Scientist: The target is beta-lactamase HcpA from Morganellaceae, possibly a single domain of it: MYYDGKGVKQDYHQAFQWFTKAADKGDATAQGLLGFMYDNGEGVRQNKPLAKKWFGKSCDNGEQAGCTMYKRLNESGY
The starting binder is an antibody Fv: VH: QVQLVQSGAEVKKPGASVKVSCKAFGYTFTSYFIHWVRQAPGQGLEWVGWIFPGIGLTNYAQKFQGRVTMTRDTSISTAYMELSRLRSDDTAVYYCARSLTLKVILDIWGQGTMVTVSS VL: DIQMTQSPSSVSASVGDRVTIACRASESISNYLNWYQQRPGKAPQLLIYAASNLQSGVPSRFSGSGSGTDFTLTINSLQPEDFATYYCQQSFDYPATFGGGTKLEIK

Here is the predicted structure of the unmutated complex.
Amino acid sequence: MYYDGKGVKQDYHQAFQWFTKAADKGDATAQGLLGFMYDNGEGVRQNKPLAKKWFGKSCDNGEQAGCTMYKRLNESGY
Amino acid sequence: QVQLVQSGAEVKKPGASVKVSCKAFGYTFTSYFIHWVRQAPGQGLEWVGWIFPGIGLTNYAQKFQGRVTMTRDTSISTAYMELSRLRSDDTAVYYCARSLTLKVILDIWGQGTMVTVSS
Amino acid sequence: DIQMTQSPSSVSASVGDRVTIACRASESISNYLNWYQQRPGKAPQLLIYAASNLQSGVPSRFSGSGSGTDFTLTINSLQPEDFATYYCQQSFDYPATFGGGTKLEIK
């Protein structure tokens, strides 16, 4: 991963936009990836409540990893 | 035609780092997760973590947090795993493998890379 | 972490035999259980995913069953190429974890 901040950060934002489109259409893998991005704060500012929301949608659309991560965040008070 | 090809065997001393590569062929590298799994001699399999090459996002097993770094170079369809502060119990064959989704269902595996850590 | 326990750790059998291998999870994993075959000196290969789905190219003599905590891999009419080590692996929770393996040896 490049740490110069320009190309890598801009690439994340473009990918973020594309995954958001897929996630809005119900793609469970895209929803789970957004969950991890917000949980880790990679490419976006960390936001655990929003991560939990995306993991929940991923779970509802059939991605078990989303269910597991939702539960972990819920149990941690988010 | 789909395959993962790994770099060659490594011999390291305790305290060193190792970086193993995994080159993908025959599929869209940025659309699949790459996992790393290791196997100590005569032992079972242990999951290390995944990288999603499309955006470089990673998820590591807690046991390896702070010692493992997974990266990729999408221009050459290659994933990397670096393990630092090596010790003798890191001696293992390290495999890369892919999955389509966040479920860890590993349908294609690399041939493995033996990493030997000895004094 | 979810512990995966395989039994037996090894089994001796003859070509043509039926062999059953058990895998138990320390907590319910629904049907998120995969089986892999590892021949000596080779990488593992996916045999079965989601407890009972045969991976493409895997012979129909392999089957998987179970849900929750108890799972079974069955090999009907063993062939010479089936002598290998078999691993179960859960994909329900992170970290993904594997059973200790079952080595299938020729009698």
Where do they meet?

Colleague: On a mostly helical surface. I number each chain sequentially, marking heavy and light residues H: and L: and leaving the target's unprefixed. CDR-H1 and CDR-H2 cover a hydrophobic patch around Phe19, Leu33, Phe36 and Met37. CDR-H3 reaches Glu63, and the light chain meets Gln64, Thr68 and Arg72. All structures and binding outcomes here are a model's predictions, with no experimental measurement behind them.

Scientist: What does the first step, H:p.Trp50Val in CDR-H2, do?

Colleague: Predicted affinity decreases sharply, so the starting design remains the reference, our best so far. H:Trp50 rests against Phe36, whereas the valine variant cannot be placed reliably on the target. A small branched side chain probably cannot fill the indole's space.

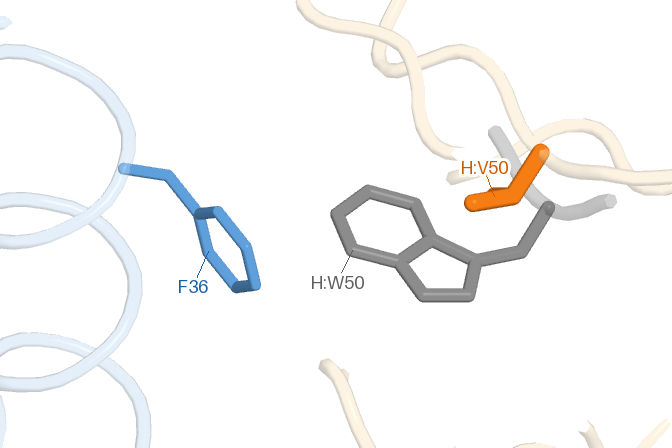
H:p.Trp50Val beside Phe36, with the old side chain gray, the new one orange and the target blue. These views use one predicted model apiece and draw its polar contacts as dashes; a bond that most other predictions lack is treated as absent in the text.

Scientist: And H:p.Ile55Phe with H:p.Leu57Ile, in the same loop?

Colleague: The pair is predicted to strengthen binding and becomes the reference. H:Phe55 keeps the isoleucine's contacts with Phe19 and Met37 and trades Tyr12 for Ala15 and Phe16. H:Ile57 retains Leu33, Phe36 and Met37 but leaves Glu42. Phe36 also gains H:Asn59 as a partner and loses L:Tyr94. A ring may suit this aromatic patch, though this step cannot separate the changes.

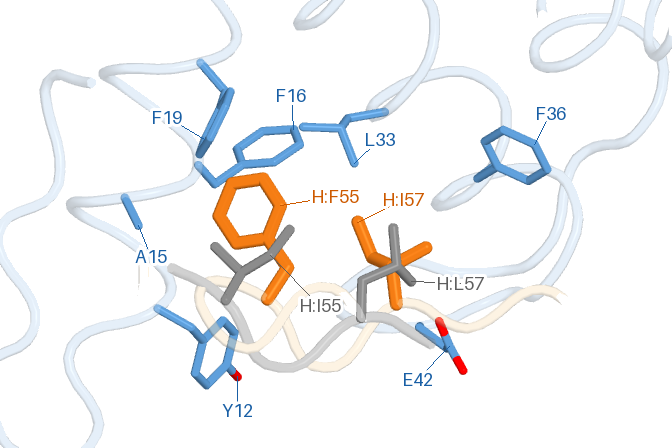
H:p.Ile55Phe and H:p.Leu57Ile among Tyr12, Ala15, Phe16, Phe19, Leu33, Phe36 and Glu42.

Scientist: What about H:p.Leu100Val and H:p.Lys103Asn in CDR-H3?

Colleague: That design is more likely to bind, by the model, and both changes carry forward. Neither leucine nor valine at H:100 touches the target consistently. H:Lys103 only grazes Glu63 by this point, while H:Asn103 hydrogen-bonds to it through the backbone. The shorter side chains may help the loop settle, but either could be responsible.

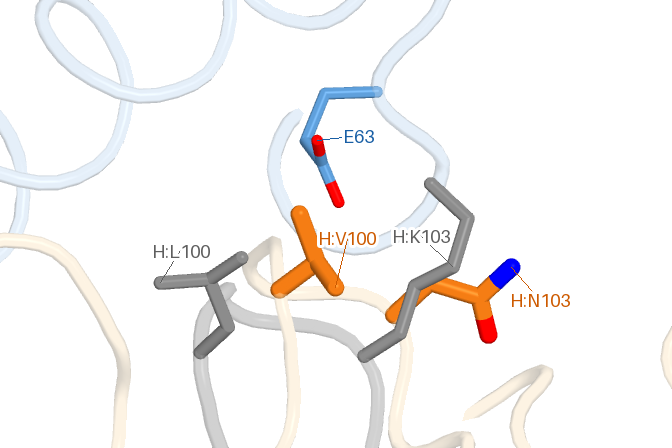
H:p.Leu100Val and H:p.Lys103Asn, shown with Glu63.

Scientist: How does H:p.Gly54His in CDR-H2 fare?

Colleague: It is computed to be unfavorable and is dropped. The glycine brushes Ala15, and the histidine finds no lasting partner. Its ring adds bulk for no visible return, although the contacts do not really explain the loss.

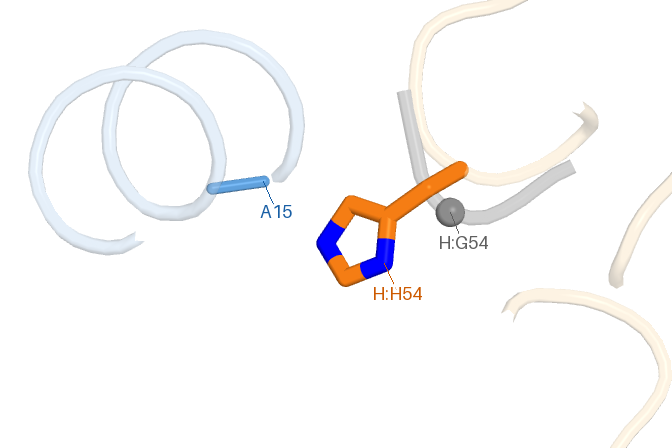
H:p.Gly54His, shown with Ala15.

Scientist: What happens with L:p.Asp93Glu plus L:p.Pro95Ala in CDR-L3?

Colleague: They are predicted to weaken binding greatly, so the reference stands. L:Glu93 keeps the salt bridge to Arg72 but leans on that residue instead of Thr68, and L:Ala95 loses the proline's faint touch on Arg72. The whole binder shifts. Despite some new contacts, H:Ile57 leaves Leu33, and H:Thr58 loses backbone hydrogen bonds to Asn40 and Glu42. A longer acid, a more flexible loop or both may be disturbing the fit.

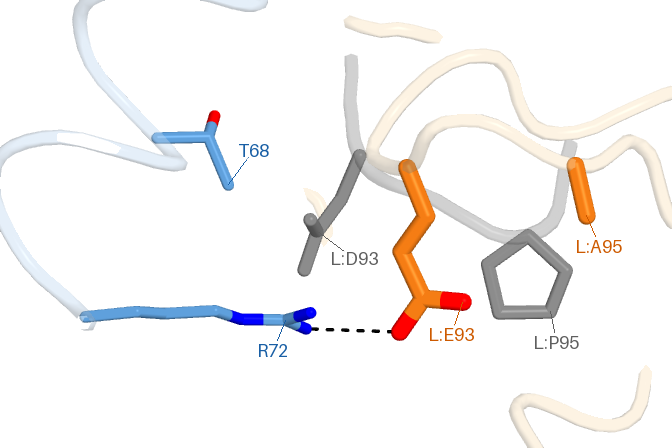
L:p.Asp93Glu and L:p.Pro95Ala with Thr68 and Arg72.

Scientist: And L:p.Tyr94Trp, between those positions?

Colleague: It is far inferior by the score and is not kept. L:Tyr94 lies against Phe36 and Ala65. Tryptophan retains Ala65 and the backbone hydrogen bond to Arg72 but loses Phe36. H:Leu102 also parts from Thr29, and L:Phe92 loses a backbone hydrogen bond to Gln64, suggesting that the larger ring unsettles its neighbors.

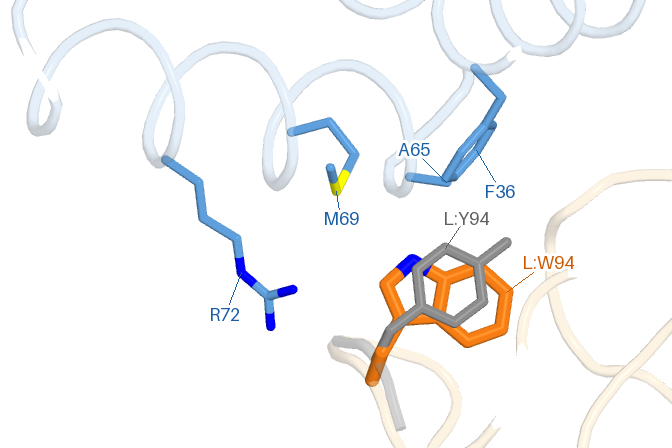
L:p.Tyr94Trp with Phe36, Ala65, Met69 and Arg72.

Scientist: What does H:p.Gly54Asp do, back in CDR-H2?

Colleague: Predicted affinity increases, making this the reference. The glycine's marginal contact with Ala15 goes, and aspartate makes no stable one, so contacts leave the gain unexplained. Since histidine does worse here, simply replacing glycine is not enough. Aspartate's charge or its effect on loop shape might matter.

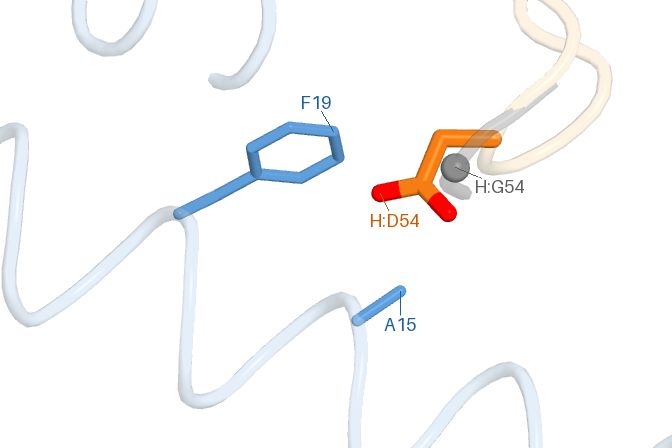
H:p.Gly54Asp with Ala15 and Phe19.

Scientist: How about H:p.Ile57Phe in CDR-H2 with H:p.Leu102Asn in CDR-H3?

Colleague: By the model, this variant is much less likely to bind, and it is discarded. In the reference, H:Ile57 sits against Phe19, Leu33 and Met37, while H:Leu102 nestles among Gly32, Phe36, Glu63 and Ala65. The variant has no trustworthy bound arrangement. Crowding by the ring or burial of a polar amide could each account for that.

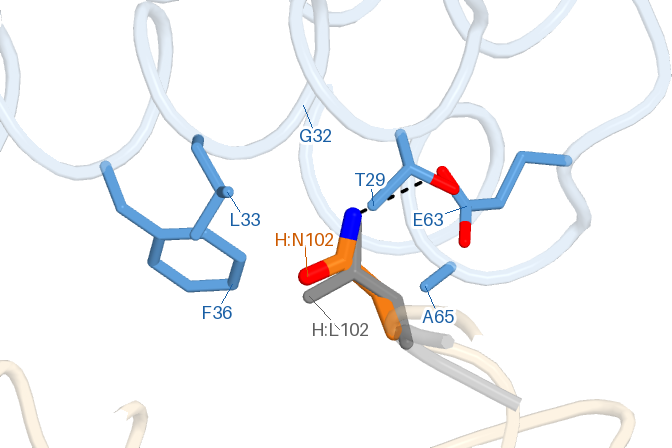
H:p.Leu102Asn with Thr29, Gly32, Leu33, Phe36, Glu63 and Ala65.

Scientist: And H:p.Phe33Tyr in CDR-H1 together with L:p.Tyr94Trp?

Colleague: The combination is computed to be strongly unfavorable, and neither change stays. H:Phe33 normally meets Thr29 and Leu33, and L:Tyr94 meets Phe36 and Ala65, but the variant's position is too uncertain to assign contacts. The tryptophan is already costly alone, so we cannot tell whether the added hydroxyl at H:33 hurts.

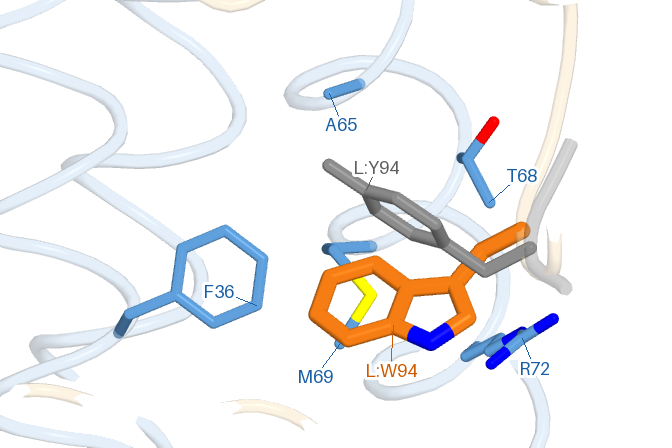
L:p.Tyr94Trp, overlaid on the earlier design's pose, with Phe36, Ala65, Thr68, Met69 and Arg72.

Scientist: What comes of H:p.Trp50Tyr in CDR-H2 with L:p.Phe92Asn in CDR-L3?

Colleague: A large decrease in predicted affinity, leaving the reference unchanged. H:Trp50 covers Leu33 and Phe36, while L:Phe92 rests on Gln64 and hydrogen-bonds to Thr68 through its backbone. With both replaced, no convincing complex emerges. Lost aromatic surface is a plausible cause, consistent with valine at H:50, but the blame cannot be divided.

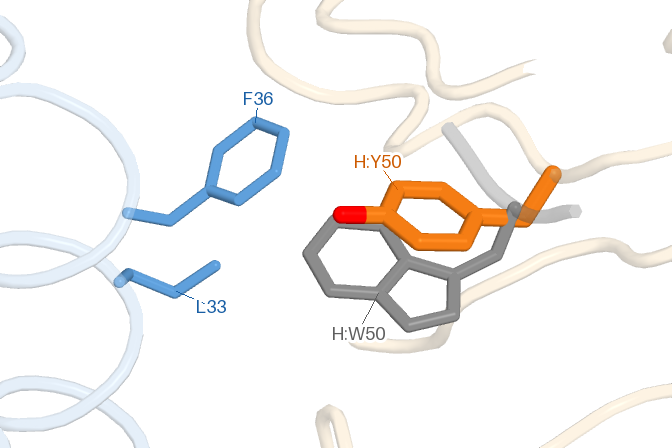
H:p.Trp50Tyr with Leu33 and Phe36.

Scientist: What about L:p.Tyr94Phe in CDR-L3?

Colleague: It is inferior by the score, so tyrosine stays. Phenylalanine preserves the packing against Phe36 and Ala65 and the backbone hydrogen bond to Arg72, so the contacts offer no explanation. Taken with the tryptophan result, this suggests that both tyrosine's size and its hydroxyl suit the position.

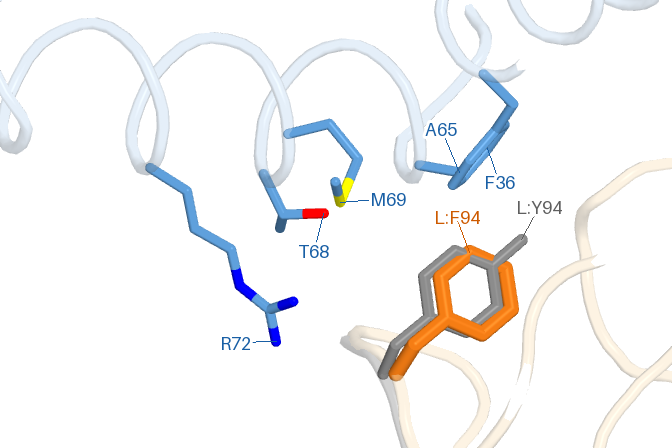
L:p.Tyr94Phe with Phe36, Ala65, Thr68, Met69 and Arg72.

Scientist: How do H:p.Phe33Gly in CDR-H1 and H:p.Asn59Leu in CDR-H2 fare?

Colleague: Binding is predicted to weaken substantially, and both are set aside. Glycine gives up the ring's contacts with Thr29 and Leu33, and H:Leu59 only skims Phe36, where asparagine packs against it. H:Asp54 and H:Leu102 pick up Phe19 and Leu33 respectively, but H:Ile57 loses Phe19 and H:Thr58 its backbone hydrogen bond to Glu42. Either change could be loosening the hydrophobic center.

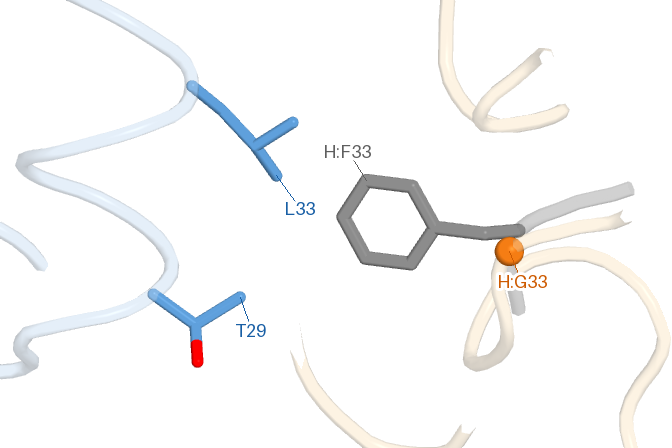
H:p.Phe33Gly with Thr29 and Leu33.

Scientist: And L:p.Tyr32Ala in CDR-L1?

Colleague: The model makes it less likely to bind, so the reference holds. The tyrosine lies against Gln64, which alanine does not reach. New hydrogen bonds form from H:Thr101 to Glu63 and from H:Asn103 to the Ala65 backbone, but apparently do not make up for the missing ring.

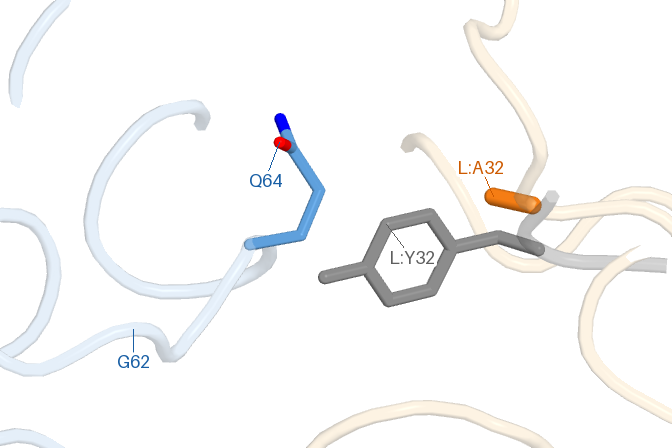
L:p.Tyr32Ala with Gly62 and Gln64.

Scientist: What if H:p.Phe55Ile and H:p.Asn103Lys restore those starting residues in CDR-H2 and CDR-H3?

Colleague: That step is computed to be highly unfavorable and is not adopted. H:Ile55 touches Tyr12, Ala15, Phe19 and Met37, just as phenylalanine now does, and H:Lys103 replaces the backbone hydrogen bond to Glu63 with a salt bridge. Perhaps the ring fills the patch better, or the bridge does not repay the cost of desolvating and immobilizing lysine. The contacts alone do not settle it.

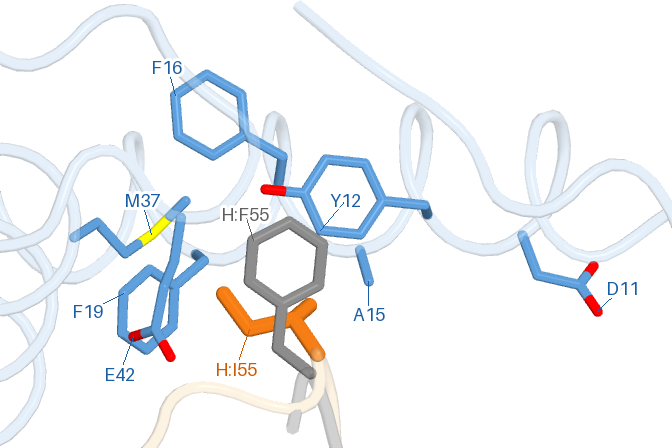
H:p.Phe55Ile with target residues including Tyr12, Ala15, Phe16, Phe19 and Met37.

Scientist: And H:p.Ile57Leu, the starting residue there in CDR-H2?

Colleague: Predicted affinity decreases steeply, so isoleucine remains. Leucine keeps Leu33 and Met37 but exchanges Phe19 for Phe36 and Glu42, while neighboring H:Thr58 loses its hydrogen bonds to Glu42. Because these side chains are isomers, this single change points to shape: isoleucine's branching probably lets it reach Phe19 while leaving Glu42 to the threonine.

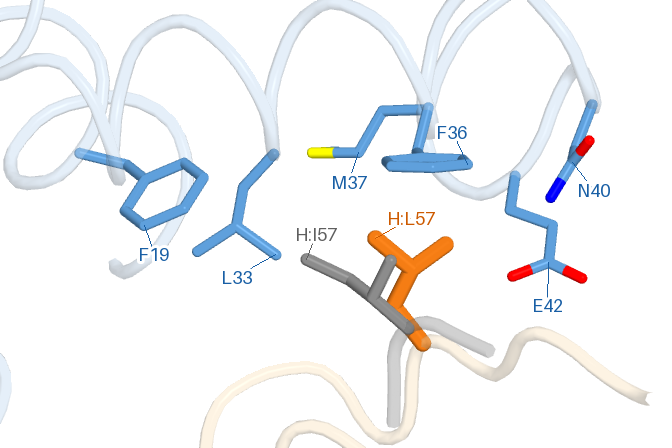
H:p.Ile57Leu with Phe19, Leu33, Phe36, Met37, Asn40 and Glu42.

Scientist: Which design is best overall?

Colleague: The one carrying H:p.Gly54Asp, H:p.Ile55Phe, H:p.Leu57Ile, H:p.Leu100Val and H:p.Lys103Asn. It is far superior to the start by the score, and its interface is predicted with confidence. Its sequence is: VH: QVQLVQSGAEVKKPGASVKVSCKAFGYTFTSYFIHWVRQAPGQGLEWVGWIFPDFGITNYAQKFQGRVTMTRDTSISTAYMELSRLRSDDTAVYYCARSVTLNVILDIWGQGTMVTVSS VL: DIQMTQSPSSVSASVGDRVTIACRASESISNYLNWYQQRPGKAPQLLIYAASNLQSGVPSRFSGSGSGTDFTLTINSLQPEDFATYYCQQSFDYPATFGGGTKLEIK

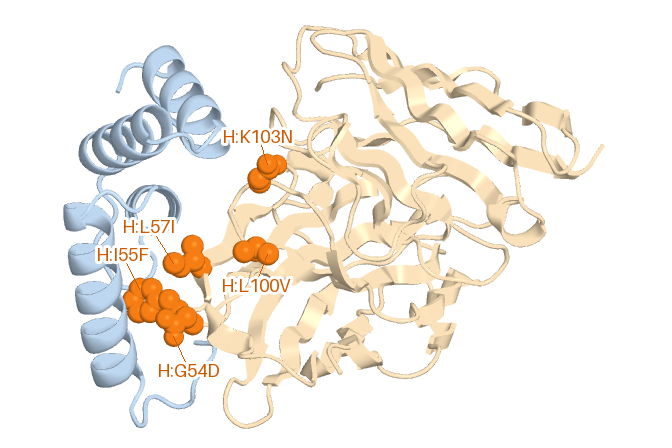
The whole final complex, with the target pale blue, the binder pale orange and side chains that differ from the start as orange spheres.

Scientist: So what does this target want from a binder?

Colleague: The predictions favor closely fitted hydrophobic cover over Phe19, Leu33, Phe36 and Met37. That comes from aromatics at H:33, H:52 and H:55, tryptophan at H:50, isoleucine at H:57 and leucine at H:102, with single changes supporting H:Trp50 and H:Ile57 most directly. Around it, the favored design pairs H:Thr58 with Asn40 and Glu42, the H:Asn103 backbone with Glu63, and L:Asp93 with Arg72. It also sets the rings of L:Tyr32 and L:Phe92 against Gln64, and L:Tyr94 against Phe36 and Ala65. Aspartate is preferred at H:54 despite lacking a steady partner.

The predictions argue against a small residue at H:50 or L:32, histidine at H:54, leucine at H:57, and tryptophan or phenylalanine at L:94. Stripping the ring from H:33 or L:92, making H:102 polar, and altering L:93 and L:95 also look risky, though that evidence comes only from paired changes.